Tuning a nanobody against hydrophobic surface binding protein A

The target, hydrophobic surface binding protein A from Leotiomycetes: MIQIKSIITAVLGLTVATCTPIVQRSAATVLTDLATIGTDLSTLTTAVQSYAGGLTDALVIATDETTLDTAINQATTDATAATSFSASDSTSVVAAVASLAPKITTGLSALASKESLFAASGLDSLVLSLLQTLQTDTDALGAALQAKAQSTDVATLKSYQTQIDAGFASVIAVY

The starting nanobody (VHH): QVQLQESGGGLVQAGGSLRLSCAASGNSRGLPLMGWYRQAPGKEREFVAAISIGGITEYADSVKGRFTISRDNAKNTVYLQMNSLKPEDTAVYYCASWAFRYWGQGTQVTVSS

The predicted pose of the binder on its target:
């Protein structure tokens, strides 16, 4: 995903060592992306918890979902472009996922508890679509992280993915 | 991705009527919530009306009783019937769906006195 044109000046008979940016991501970038997901997830969860019905507040919720989904997809892109994580970076990624898991559970519980309000506004199919999109893209992120993590961390990451998928399935069934 | 195309704008005298259309195309999974927003010069974009796939509607106070939103789900099209138009309704009207992820290009409505 590099769009940065090489900044090569014709002034030099030698090519100034402007490395054309190779799209390669570090674990630090992935960790920043996971923190952004946490922030966006909290914003969405708060909006859902405050939802009392109506279409206008549902548009805010859908906007917050789009922001969260964009952050998830950015993290997947960056993890896919990263080299395999060092042992310490892999540990940090597992810790970040562990921190996200209860936030995801809280958000999913909020959506489940609000189903009757969404249904009264004719919006069950909206929420179902949001959940299915987030489930798909969260699974893609989980797979990308597992592909780069230390082999000793893969089982732990897979365990979180299974937990999160069970949460998605439970809430999707309510809708 | 969904693409939204507005039509039906134009110049109309105060007290007149216009009907806006917003046709959706592309990779939609049905459009559970669609709406209309408008932006007058120098002002922020403001909500006008919204409609759910099940036909539940909501309107801004400034247009209640004068505007009616409707949809034809078979055509993936949303309509805004605007009656008793006032100069204050002059704006570019935008169709929107799914969390502002999809916006049309806008259609100009000009209400002359």
């Amino acid at each position: 995903m590099i769009q940065i044109k090489s900044i090569i000046t014709a002034v030099l008979g030698l090519t100034v060592a402007t490395c054309t940016p190779i799209v390669q991501r570090s674990a630090a970038t992935v960790l920043t992306d996971l923190a952004t997901i946490g922030t966006d997830l909290s914003t969405l969860t708060t909006a859902v918890q405050s939802y009392a019905g109506g279409l206008t507040d549902a548009l805010v919720i859908a906007t917050d979902e789009t922001t969260l989904d964009t952050a998830i997809n950015q993290a997947t892109t960056d993890a896919t472009a990263a080299t395999s994580f060092s042992a310490s970076d892999s540990t940090s990624v597992v810790a970040a996922v562990a921190s996200l898991a209860p936030k995801i559970t809280t958000g999913l519980s909020a959506l489940a508890s609000k189903e009757s309000l969404f249904a009264a506004s004719g919006l069950d199919s909206l929420v179902l679509s949001l959940l299915q999109t987030l489930q798909t893209d969260t699974d893609a992120l989980g797979a990308a992280l597992q592909a780069k993590a230390q082999s000793t961390d893969v089982a732990t990451l897979k365990s979180y993915q299974t937990q999160i998928d069970a949460g998605f399935a439970s809430v999707i069934a309510v809708y | 991705q969904v693409q939204l195309q507005e039509s039906g704008g134009g110049l109309v005298q105060a007290g007149g009527s216009l009907r806006l259309s917003c046709a959706a195309s592309g990779n939609s999974r049905g459009l559970p919530l669609m709406g209309w927003y408008r932006q007058a010069p120098g002002k922020e974009r403001e909500f006008v009306a919204a409609i759910s796939i099940g036909g539940i509607t909501e309107y801004a106070d400034s247009v209640k009783g004068r505007f009616t939103i409707s949809r034809d789900n078979a055509k993936n099209t949303v309509y805004l019937q605007m009656n008793s138009l006032k100069p204050e309704d002059t704006a570019v009207y935008y169709c929107a769906s799914w969390a502002f992820r999809y916006w049309g290009q806008g259609t100009q409505v000009t209400v002359s006195s």

The site lay across two largely helical stretches of the target, roughly L55 to D69 and A120 to T133, where leucines sit among serines and threonines. Nothing was tested at the bench, so all structures and binding effects here are model predictions. Numbering is sequential along each chain and follows no antibody scheme. Mutations were always in the binder, and the residues they are said to contact are the target's. Each variant was made from the best design so far, called the template.

1. R29→T + W98→I + R101→L changed CDR1 and CDR3. R29 had grazed the target's S129 and T133, W98 had rested against S129 and L130, and R101 had formed a salt bridge with D69. Relative to the template, this variant was predicted to bind worse. The model could not place it reliably, so the loss could not be traced to any one mutation.

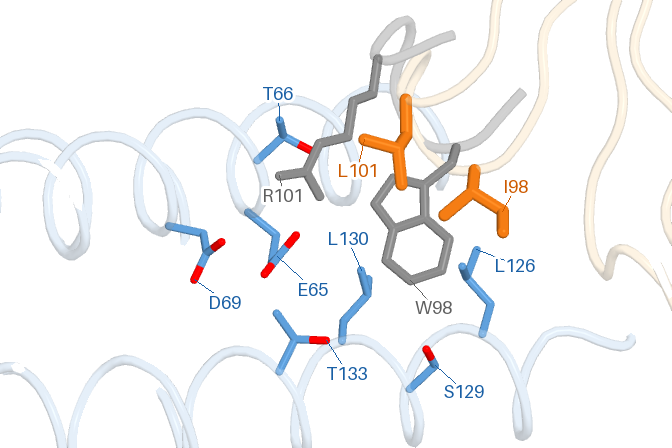
W98→I and R101→L near target D69, S129 and L130, with old side chains gray, new ones orange and target residues blue. In every panel, a dashed line is a polar contact in that particular model; a bond that most other predictions lack is treated as absent in the text.

2. S52→Q + I53→L + A99→F altered two CDR2 residues that lightly touched the target around G122, plus a CDR3 alanine that lay against A62 and hydrogen-bonded to T63 through its backbone. Per the model, the combination probably lowered affinity. No dependable pose emerged. Crowding from the larger side chains at 52 or 99 was one possible cause.

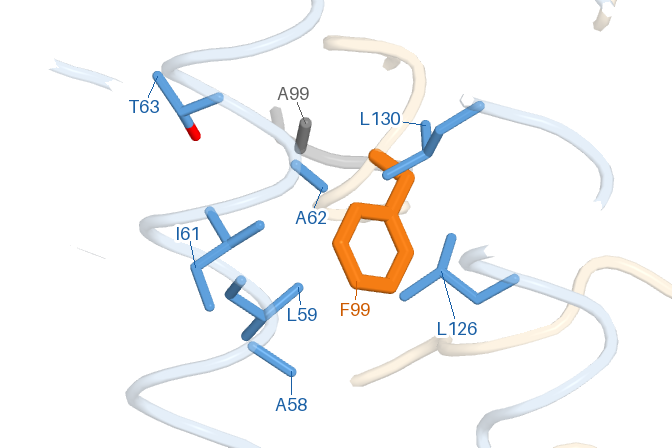
A99→F overlaid on the template's pose, near target L59, A62 and T63.

3. P32→Y + F100→L + R101→G replaced a CDR1 proline lying against S125 and L126, a CDR3 phenylalanine against L59 and T63, and the arginine paired with D69. Once these were introduced, the modelled interaction remained about as strong, and the template stayed. Y32 kept the proline's partners and binder R29 gained contact with S129, but L100 and G101 made no lasting contacts, and W98 and A99 each lost some packing. Gains and losses may have cancelled.

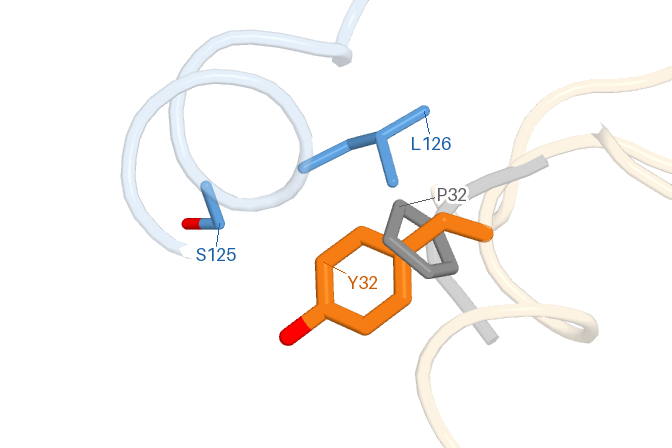
P32→Y beside target S125 and L126.

4. G35→P + S52→N + A99→S touched all three CDRs. G35 had lacked a steady partner, S52 had brushed L55 and S121 through L123, and A99 had met A62 and T63. Predicted binding improved, and this became the template. P35 now sat against L59, N52 hydrogen-bonded to the backbone of S121, and the S99 backbone bonded to T66, although binder P32 lost S125. Covering a leucine and adding a CDR2 hydrogen bond could both have helped.

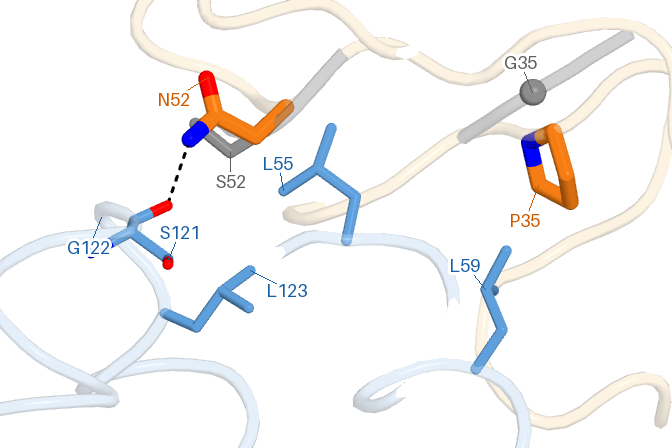
S52→N and G35→P with target L55, L59, S121 and G122.

5. L33→Y + I51→L + I56→D changed a CDR1 leucine nestled among L55, L59, L123 and L126, along with CDR2 isoleucines that skimmed L55 and leaned on S121, respectively. The variant's computed grip was far looser than before, with no trustworthy pose. Tyrosine may have been too bulky for the leucine cluster, or aspartate a poor substitute for a nonpolar contact.

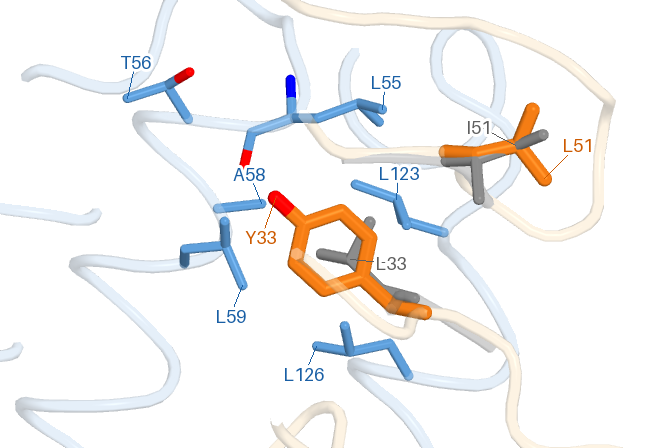
L33→Y and I51→L overlaid on the template's pose, near target L55, L59, L123 and L126.

6. F100→I exchanged the CDR3 ring that contacted L59 for a branched aliphatic side chain. The swap left an about equally good predicted binder and was not kept. I100 rested on T63 instead, while binder L33 lost contact with L126. An aromatic ring seemed unnecessary here.

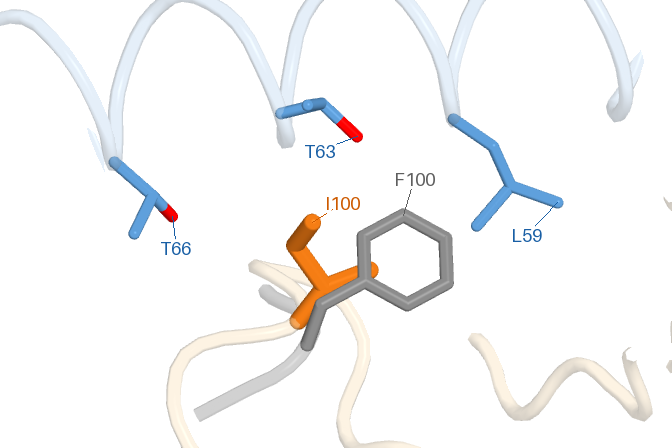
F100→I beside target L59, T63 and T66.

7. P35→R + A50→R put arginines in place of small CDR1 and CDR2 residues that sat against L59 and L55, respectively. Compared with the template, the variant was expected to bind far worse. It could not be positioned with confidence. Long, charged side chains were probably hard to accommodate against these leucines, which offer nothing to offset a buried charge.

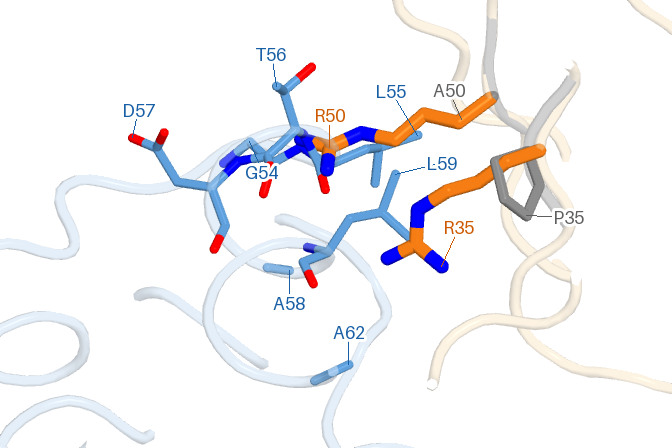
A50→R and P35→R overlaid on the template's pose, near target L55, A58 and L59.

8. F100→L + R101→M changed neighbours in CDR3. F100 had contacted L59, while R101 had lain against T66 and formed salt bridges with E65 and D69. According to the model, the pair boosted affinity, and both were carried forward. M101 retained the T66 contact without the salt bridges, and L100 only brushed L59 and T63. The contacts did not explain the gain, but the salt bridges appeared dispensable.

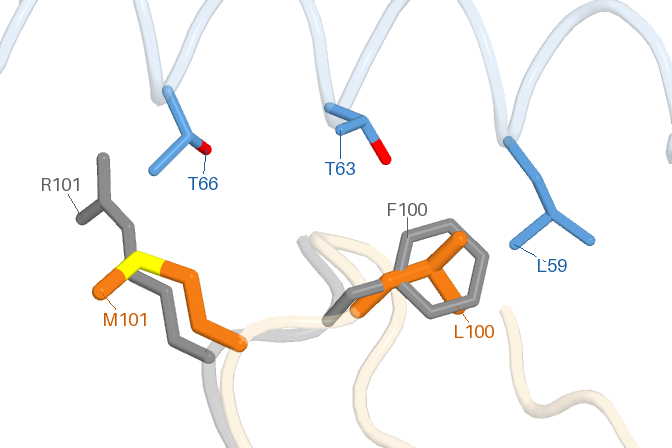
R101→M and F100→L near target L59, T63 and T66, with the earlier binder overlaid on the variant's pose.

9. L33→A + A50→V + S99→R replaced the leucine on L55 and L59, the alanine on L55, and a serine that touched T66 and bonded to T63 through its backbone. With these in place, the predicted interaction weakened. V50 reached both L55 and L59, and R99 made salt bridges with E65 and D69, hydrogen-bonded to T66 and touched L130. A33, however, had no stable partner. The new contacts may have been worth less than the lost leucine packing.

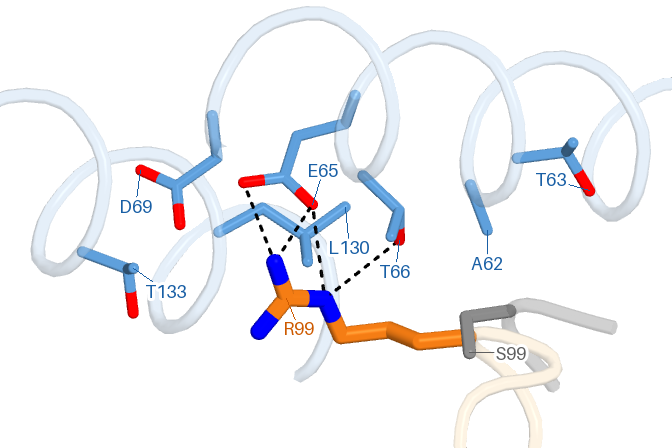
S99→R with target E65, T66, D69 and L130.

10. L33→W + L100→P enlarged the CDR1 residue lying on L55 and L59 and put proline where CDR3 grazed L59 and T63. Computed binding worsened sharply, and no reliable pose was found. Tryptophan may have overfilled the space between the target's leucines, though proline could also have distorted CDR3.

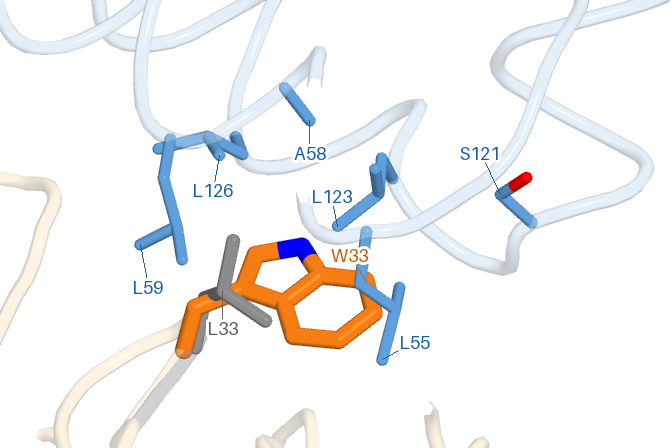
L33→W overlaid on the template's pose, among target L55, L59, L123 and L126.

11. P32→Y, this time alone, replaced a proline that contacted L126. The variant's predicted hold on the target was tighter than before, and it became the template. Y32 spanned S125 and L126, and binder L100 settled against L59, while binder E58 lost its packing with T56. The broad ring probably covered more of the helix. In variant 3, the accompanying mutations or the different template may have masked this benefit.

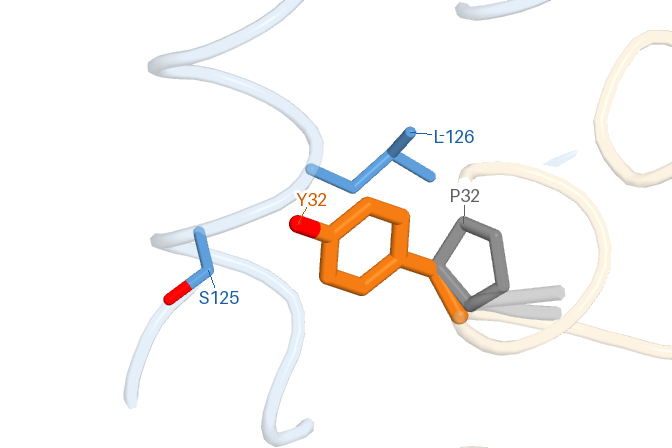
P32→Y next to target S125 and L126.

12. W98→N put a small polar residue in place of a CDR3 tryptophan touching A62, L126 and L130. Swapping it in left the nanobody a stronger predicted binder, and it was kept. N98 touched only L126, but binder L33 gained A58, S99 hydrogen-bonded to T66, and the L100 backbone bonded to T63. Removing the bulky ring may have let the surrounding residues seat better.

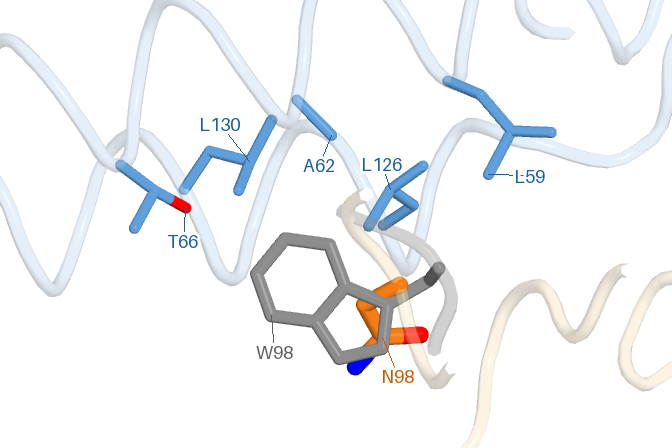
W98→N with target A62, T66, L126 and L130.

13. N52→Y + E58→S changed two polar CDR2 residues. N52 had hydrogen-bonded to the backbone of S121 and G122, while E58 had lain against L55 and bonded to its backbone and to T56. Relative to the template, binding was predicted to be far worse. The model found no convincing pose, plausibly because both sets of hydrogen bonds were disrupted at once.

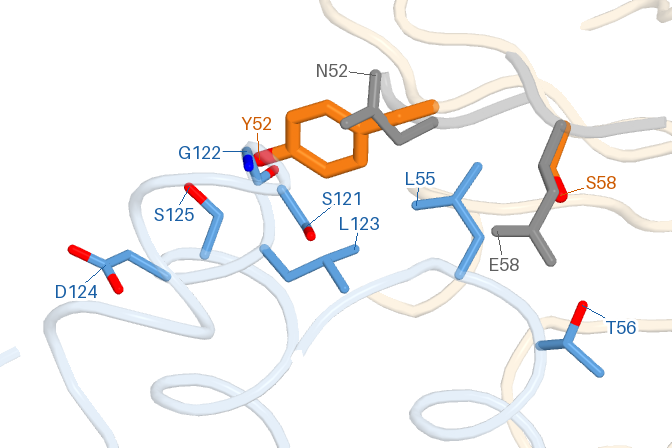
N52→Y and E58→S overlaid on the template's pose, near target L55, T56, S121 and G122.

14. L33→S substituted serine for the leucine that by now contacted L55, A58, L59, L123 and L126. Per the model, this alone greatly lowered affinity and left the binding geometry uncertain. Leucine had bridged both helical stretches, which a short polar side chain probably could not do. That reading also fitted the loss in the variant carrying alanine here.

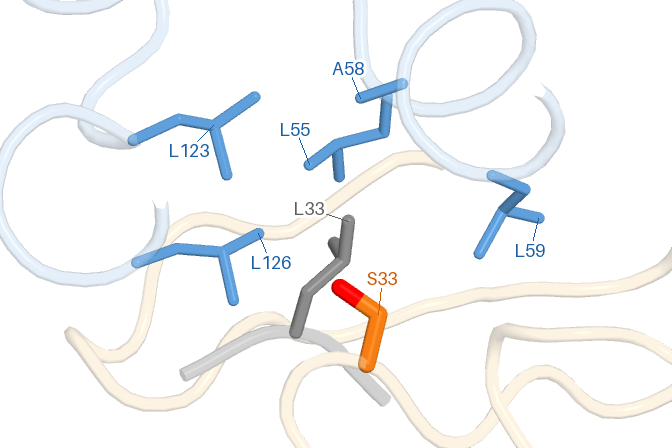
L33→S among target L55, A58, L59, L123 and L126.

15. N52→H replaced the amide bonded to the backbone of S121 and G122 with an imidazole ring. Once it was introduced, the modelled interaction weakened greatly. H52 touched L55 and G122 and kept the G122 bond, but the S121 bond disappeared. Binder Y32 also lost S129, and S99 lost its bond to T66. Asparagine's size and geometry seemed to matter, consistent with the variants carrying glutamine and tyrosine here.

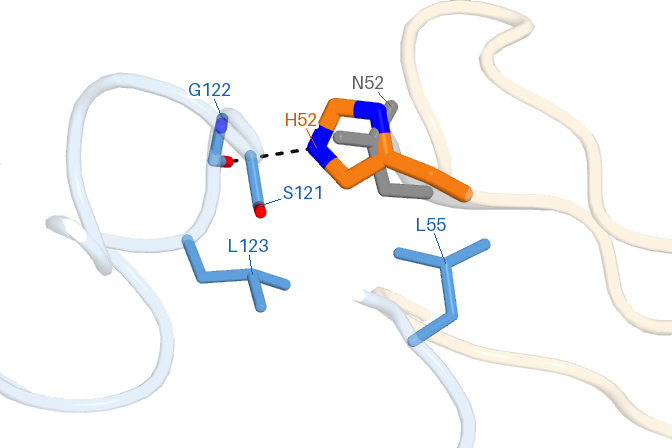
N52→H beside target L55, S121, G122 and L123.

16. Y32→L + P35→G + E58→D trimmed the tyrosine on S125, L126 and S129, the proline on L59, and the glutamate bonded to L55 and T56. Predicted binding worsened. L32 no longer reached S129, G35 hardly met L59, and D58 touched L55 without the hydrogen bonds. Elsewhere, binder F47 gained T56 and S99 lost A62. Shorter reach at any of the mutated positions could have been responsible.

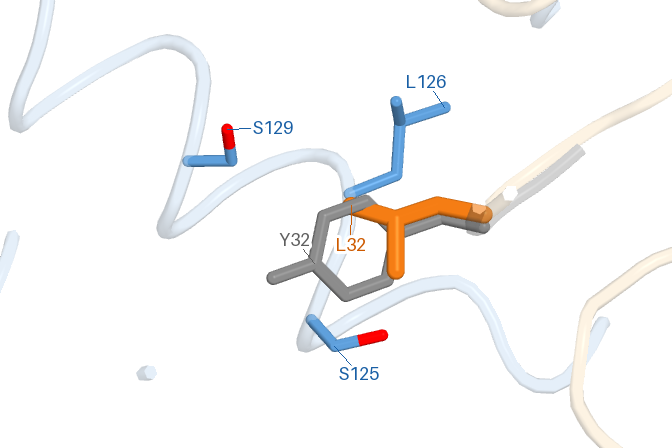
Y32→L with target S125, L126 and S129.

17. E58→R reversed the charge of the CDR2 residue hydrogen-bonded to T56 and the L55 backbone. The variant's expected grip was much looser, and its placement was unresolved. Glutamate's side chain accepts hydrogen bonds whereas arginine's donates them, so arginine was probably a poor match for this end of the target helix.

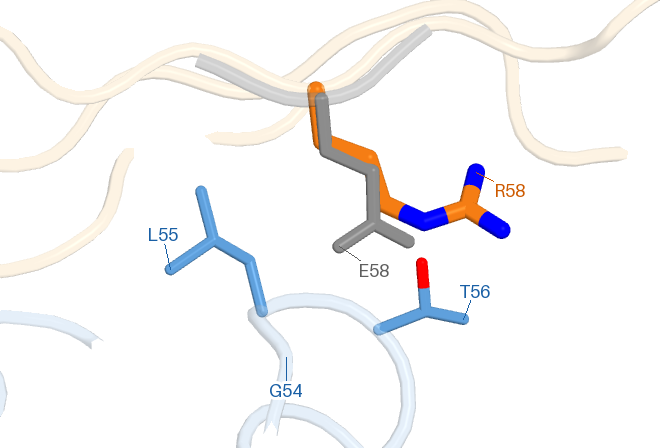
E58→R overlaid on the template's pose, near target G54, L55 and T56.

18. I51→V + T57→L + E58→K changed two CDR2 residues in glancing contact with L55, together with the same glutamate. These swaps left a far weaker predicted binder with no credible pose. Given the arginine result, lysine at 58 was the likeliest cause, although it was not tested alone.

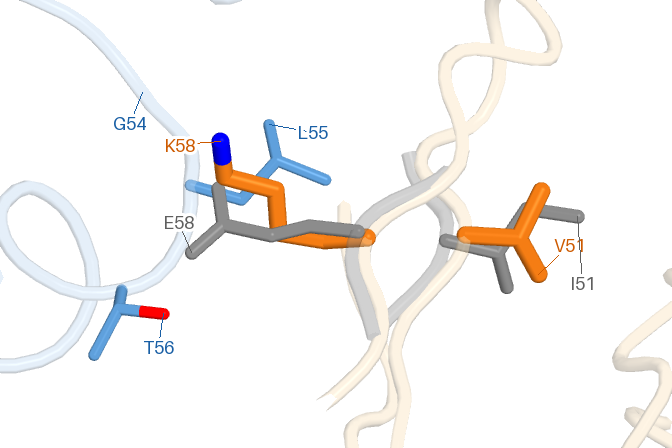
E58→K and I51→V overlaid on the template's pose, near target G54, L55 and T56.

The best design overall was variant 12, carrying P32→Y + G35→P + S52→N + W98→N + A99→S + F100→L + R101→M. It was predicted to bind far better than the starting nanobody, with a confidently modelled interface.

Its sequence: QVQLQESGGGLVQAGGSLRLSCAASGNSRGLYLMPWYRQAPGKEREFVAAINIGGITEYADSVKGRFTISRDNAKNTVYLQMNSLKPEDTAVYYCASNSLMYWGQGTQVTVSS

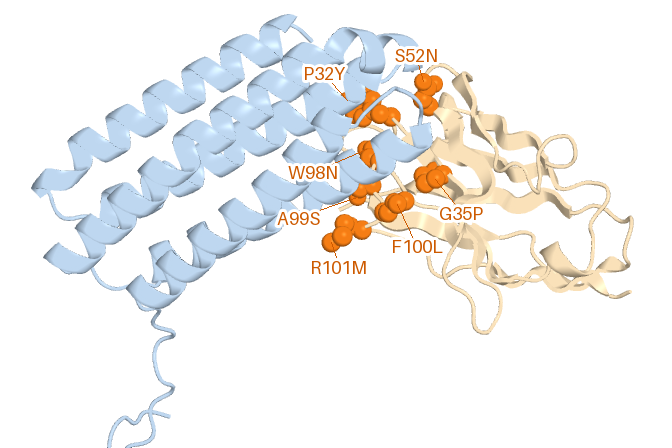
The final complex, with the target pale blue, the binder pale orange and side chains that differ from the start as orange spheres.

Against this target, the predictions favor a closely fitted hydrophobic centre. Binder L33 belongs among target L55, A58, L59, L123 and L126, supported by compact P35 on L59 and A50 on L55, with the Y32 ring lying along S125, L126 and S129. On either side they favor specific hydrogen-bonding groups: asparagine at binder position 52 for the backbone of S121 and G122, and glutamate at 58 for T56 and the backbone of L55.

In CDR3, the predictions favor asparagine over tryptophan at 98, followed by uncharged S99, L100 and M101 along the target helix from L59 to T66, though those three were adopted only in combinations. They argue against shrinking binder L33 or making it aromatic, enlarging N52, placing a positive charge at 58, and putting arginines at 35 and 50 together. Salt bridges to target E65 and D69 appear optional, and a poor trade for packing in the leucine cluster.